The target is the Antitoxin SocA-like Panacea domain-containing protein.

Target sequence: MTVFDTAKYILEKKGCLSTMKLQKLCYYAQAWSLVWDDAPLFDDDFEAWANGPVCPTLFRATQGNYSVTAKDEKGDSSNLSANQKDTIDTVLAHYGDKNAQWLSQLTHMEDPWNNARKGIPAGVGCNRIITKESMAEYYGGL

Starting minibinder sequence: GYANITMEELIKMLPGMEKSDVGRQALKLLYNLKTKLTDEQFLAKAEEVKQTYAEYVAEFGPA

Every structure here is predicted, and every binding outcome is inferred from those structures rather than measured.

Trial 1, E55N+A58Q, seems to make little difference to predicted binding. On binder helix 3, N55 still rests against target N51 but leaves target Q101, while Q58 turns a glancing contact with N51 into a hydrogen bond. The loss and gain may offset each other. The starting design remains the parent, the best design so far, on which each trial builds.

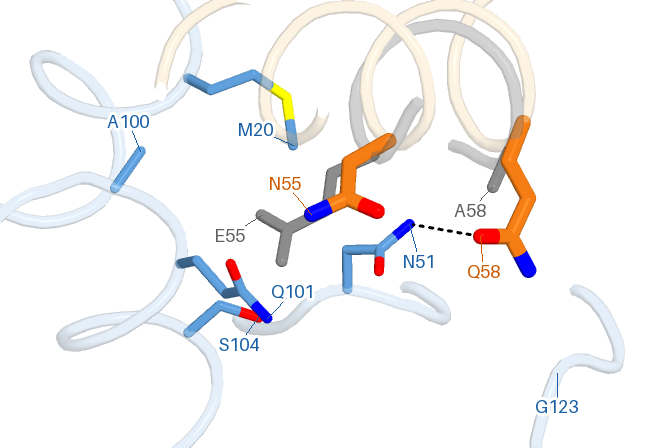
E55N+A58Q is shown with old side chains in gray, new ones in orange and target residues, including N51 and Q101, in blue. Only one of the repeated predictions is pictured each time, with dashes for its possible hydrogen bonds; only those that persist from model to model count as bonds in the text.

In trial 2, the Q25Y variant is predicted to be a far weaker binder than the parent and is set aside. Q25, on binder helix 2, hydrogen-bonds to the backbone of target G64 and Y66. The variant cannot be placed reliably on the target, perhaps because a bulky ring cannot reproduce the amide's bonds to this loop.

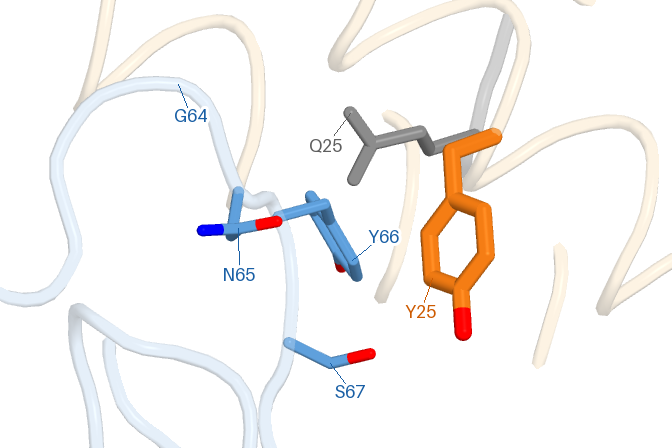
Q25Y is overlaid on the parent's pose beside target G64 and Y66.

Once trial 3 introduces E48Q, the modelled interaction weakens sharply, so E48 stays. This helix 3 glutamate lies against target N99, and the variant has no dependable bound arrangement. Glutamine is similar in size but neutral, so charge may matter, although the contact with N99 does not explain so large an effect.

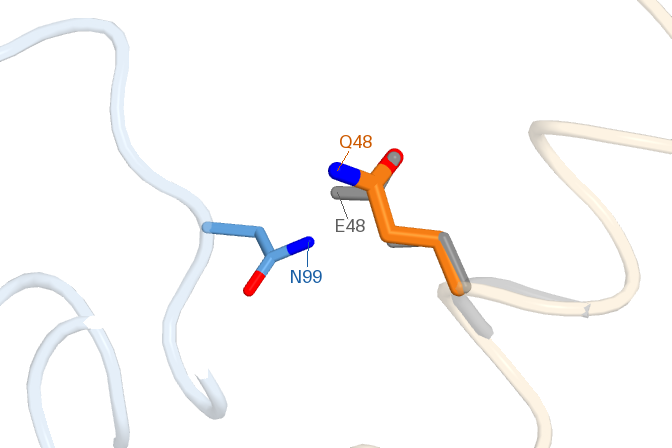
E48Q is overlaid on the parent's pose next to target N99.

Predicted binding with F60L, trial 4, roughly holds. The binder's F60, on helix 3, nestles among target M20, W49, V54 and F59, whereas leucine only grazes target F59 and Q63. Binder E59 also loses its hydrogen bond to the backbone of target A50, while binder P62 gains contact with target G125. That gain may compensate, but the contacts do not clearly explain the tolerance. The parent keeps F60.

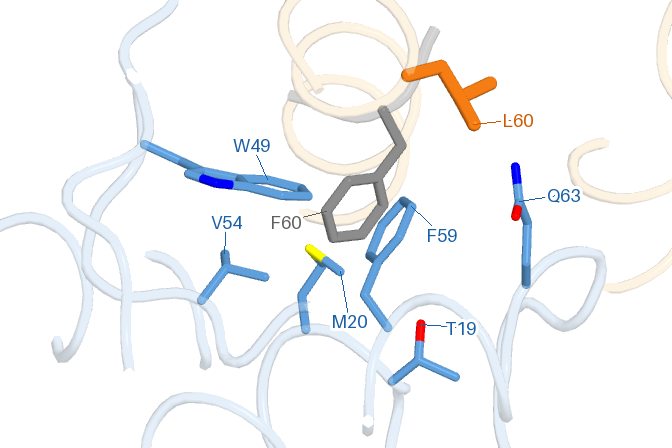
F60L is shown with target M20, W49, V54, F59 and Q63.

In trial 5, A63S leaves the expected affinity about the same and is not kept. The alanine, in the binder's terminal loop, only brushes target G64, and serine finds no lasting partner, so little changes at the interface.

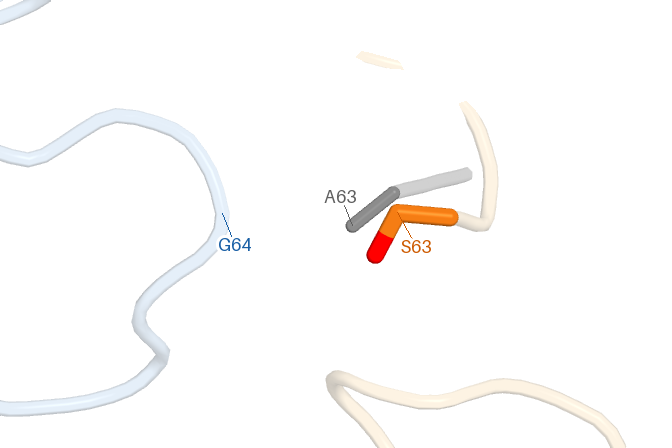
A63S is shown near target G64.

Trial 6 builds E59D from the parent, and the variant is the stronger binder in the prediction. On helix 3, aspartate retains the hydrogen bonds to the backbone of target A50 and N51 and to the N51 side chain. It still sits against target W49, A50 and N51, giving up only V54. A shorter, less flexible side chain may hold the same bonds at a smaller cost in freedom of movement. This variant becomes the parent.

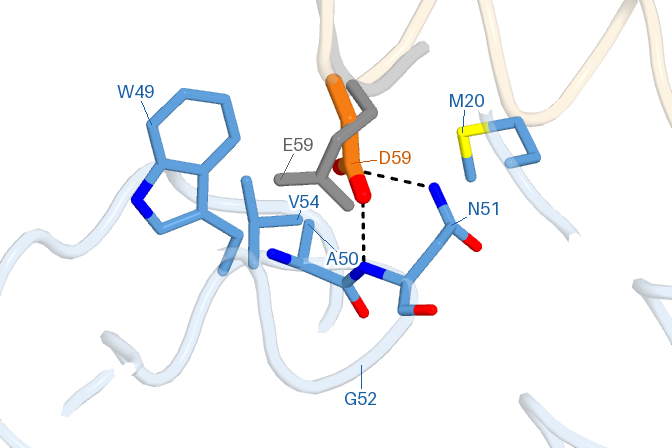
E59D is shown with target W49, A50, N51 and V54.

Trial 7, A26K+D59E, seems to hurt predicted binding badly and is discarded. In the parent, A26 on helix 2 touches target Y66 and D59 bonds to target A50 and N51, but the variant has no trustworthy placement. Because D59E merely restores the starting residue, this is the starting design plus A26K. The likely problem is therefore a long, charged lysine where a methyl group met the tyrosine.

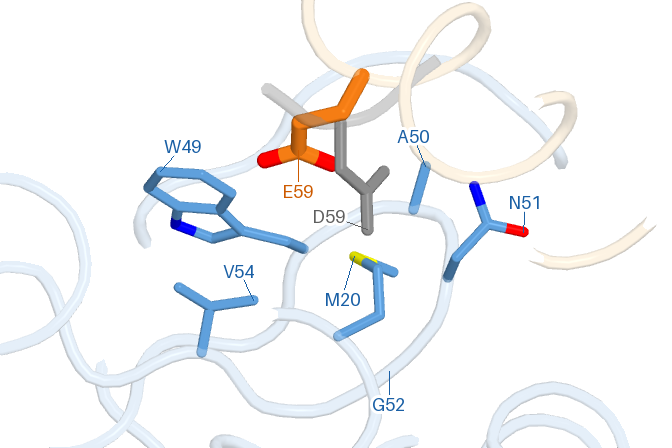
D59E is overlaid on the parent's pose near target W49, A50 and N51.

Set against the parent, the Y56L variant of trial 8 is a much weaker predicted binder, so Y56 stays. This helix 3 tyrosine lies against target M20 and N65 and hydrogen-bonds to the backbone of target G64. Leucine offers neither the ring nor the hydroxyl, which may be why no convincing complex emerges.

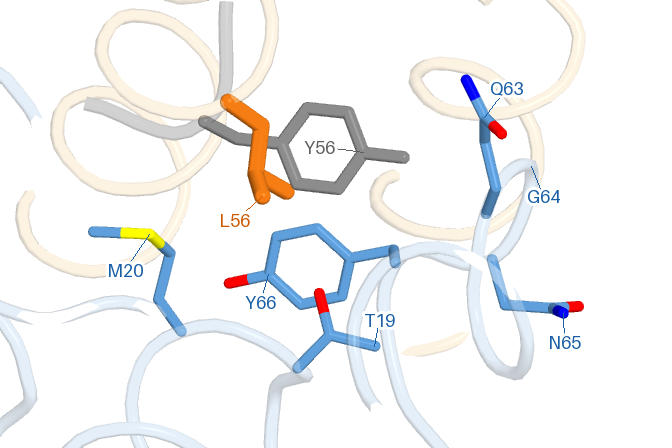
Y56L is shown with target M20, G64 and N65.

With Y56W in trial 9, the computed interaction weakens greatly, and the substitution is dropped. The binder's position on the target is again uncertain. Tryptophan is aromatic, but it is larger and places its hydrogen-bond donor differently, so it probably cannot fit against target M20 and N65 while bonding to G64.

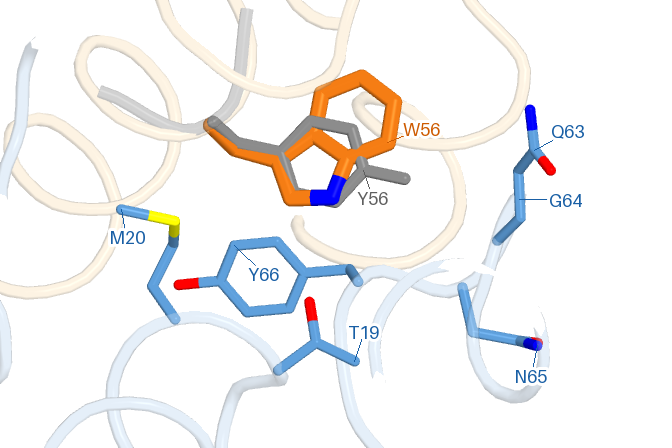
Y56W is shown with target M20, G64, N65 and Y66.

Modelled binding with E55Q, trial 10, stays about level. Glutamine preserves the packing against target N51 and Q101 and adds a hydrogen bond to target S104. The charge at binder position 55 thus appears dispensable, and an extra hydrogen bond need not bring a gain, possibly because it replaces bonds to water. The parent is unchanged.

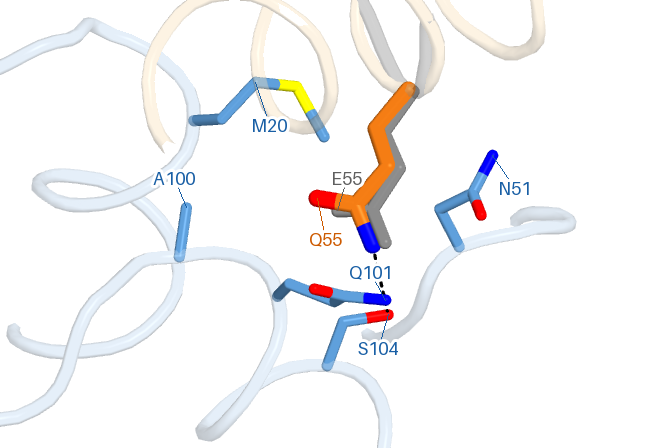
E55Q is shown with target N51, Q101 and S104.

Introduced in trial 11, F60W severely compromises the predicted affinity and is not carried forward. Tryptophan touches target T19, M20, W49, V54 and F59, as the parent's phenylalanine does, and also reaches target Q23. Meanwhile, binder D59 loses its packing against target W49. The larger ring may crowd this mostly hydrophobic pocket and disturb its neighbour, which would fit the earlier tolerance of the smaller leucine.

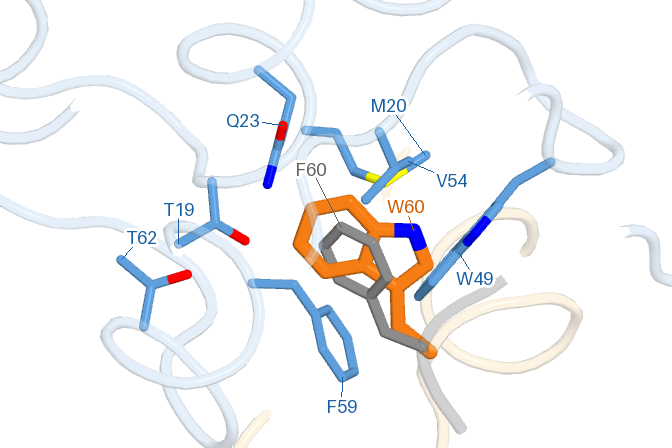
F60W is shown among target T19, M20, Q23, W49, V54 and F59.

Trial 12 makes E55D+A58Q, which is predicted to be the stronger binder and becomes the parent. Binder D55 leaves target Q101 but stays against target N51 and now hydrogen-bonds to it through its own backbone. Where binder A58 hardly reached N51, Q58 bonds to it, rests on target A50 and bonds to the backbone of target G123. These gains seem to outweigh the loss of binder Q51's hydrogen bond to target Q101 and of binder D59's packing on A50. Neither substitution can take the credit alone, and A58Q brought no net gain alongside E55N in the starting design.

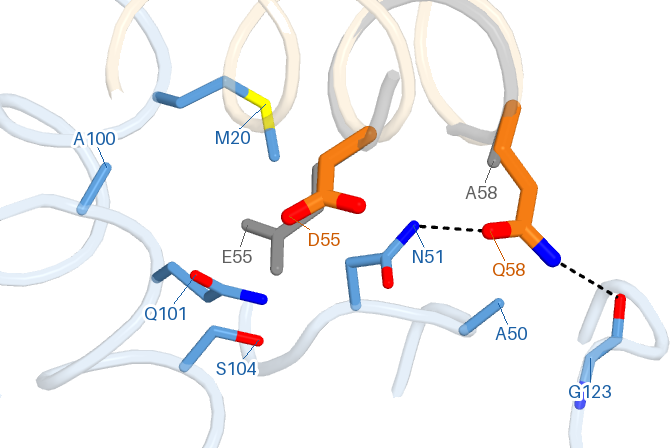
E55D+A58Q is shown with target A50, N51, Q101 and G123.

Trial 13, Q58G, appears to hurt modelled binding, so Q58 stays. Glycine only skims target N51, losing the hydrogen bonds to N51 and G123 and the packing on A50, and binder Y56 no longer rests against target N65. This suggests that the glutamine contributes, although glycine's tendency to loosen a helix may add to the loss.

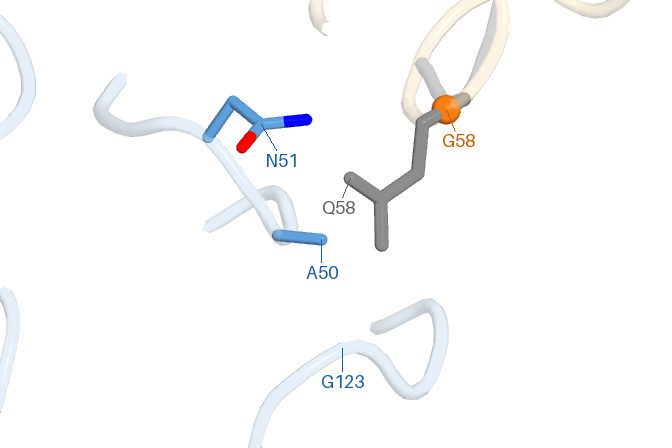
Q58G is shown with target A50, N51 and G123.

The A63N variant of trial 14 is predicted to bind more strongly than the parent and takes its place. The binder's terminal alanine has no consistent partner in that parent, and asparagine makes only faint contact with target Q63 and G64. Elsewhere, binder Y56 gains a hydrogen bond to the backbone of target N65. The benefit may be indirect, since the asparagine's own contacts hardly account for it.

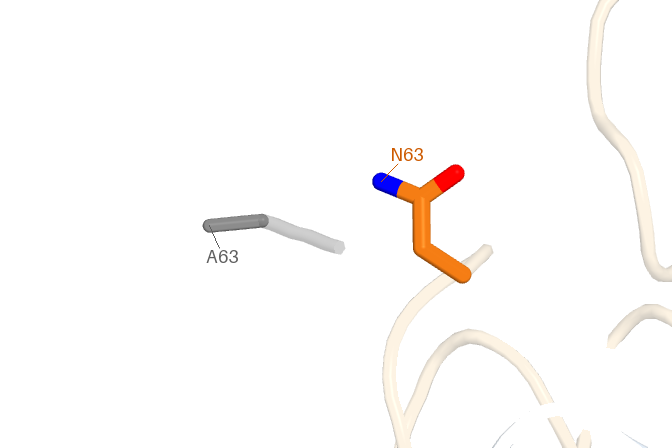
A63N is shown with the old binder laid onto the new pose and no target residue close enough to draw.

After Q51I is introduced in trial 15, the predicted interaction remains much as it was, and the parent keeps Q51. Both side chains lean from helix 3 onto target Q101, so this contact does not seem to require a polar group.

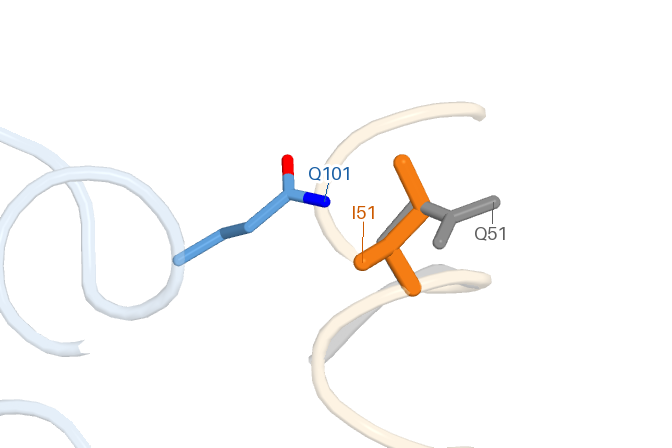
Q51I is shown beside target Q101.

Computed binding with Q25I, trial 16, worsens greatly, and Q25 is retained. Isoleucine's side chain cannot hydrogen-bond to the backbone of target G64 and Y66, and no reliable bound position is found. Together with Q25Y, this suggests that the site depends on glutamine's reach and its amide group.

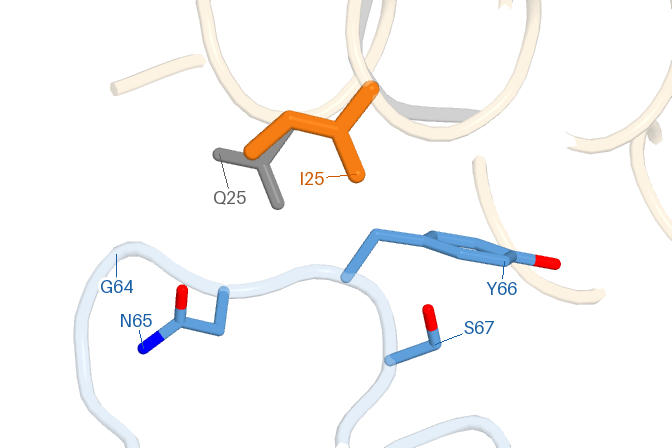
Q25I is overlaid on the parent's pose beside target G64 and Y66.

In trial 17, Y56F lowers the expected affinity and is not kept. Phenylalanine still meets target M20 and N65 and adds target Y66, but without the hydroxyl, the hydrogen bonds to the backbone of G64 and N65 disappear. The loss is milder than those with leucine or tryptophan in an earlier parent, which suggests that ring shape and hydroxyl each contribute.

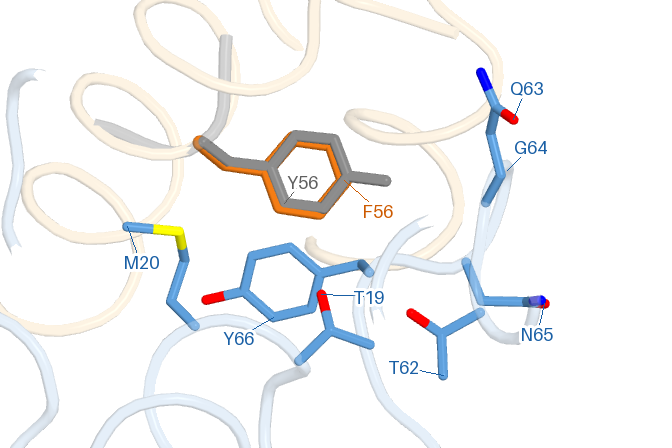
Y56F is shown with target M20, G64, N65 and Y66.

The best design of the series carries E55D+A58Q+E59D+A63N. Its interface is modelled with confidence, and it is predicted to bind far better than the starting design.

Final sequence: GYANITMEELIKMLPGMEKSDVGRQALKLLYNLKTKLTDEQFLAKAEEVKQTYADYVQDFGPN

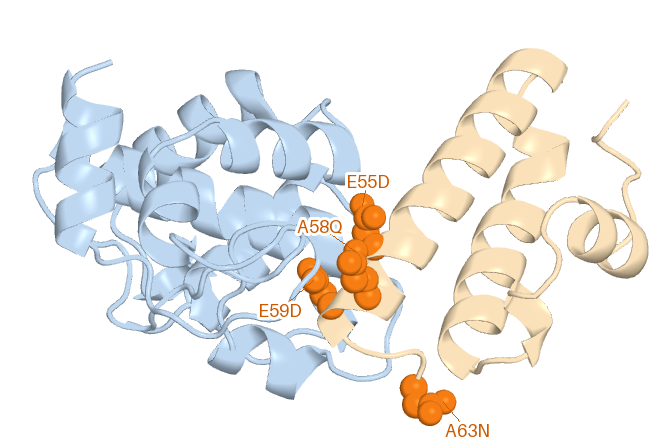
The whole final complex is shown with the target in pale blue, the binder in pale orange and the side chains that differ from the start as orange spheres.

The predictions favor a binder that hydrogen-bonds to the target's loops, often to their backbone, while packing closely around target M20. At the loop from target G64 to Y66, they favor glutamine at binder position 25 and tyrosine at 56. Binder V22, A26, L29 and T52 gather around target Y66, and position 26 probably needs to stay small. At target A50 and N51, they favor a short acidic side chain at binder position 59, together with aspartate at 55 and a glutamine at 58 that also reaches target G123.

Phenylalanine at binder position 60 suits the pocket formed by target M20, W49, V54 and F59, with leucine tolerated. Glutamate at binder position 48 and asparagine at 63 are preferred for less clear reasons, while position 51 accepts glutamine or isoleucine. The predictions argue against tyrosine or isoleucine at 25, lysine at 26, glutamine at 48, glycine at 58, tryptophan at 60, and losing either the ring shape or the hydroxyl of the binder's Y56.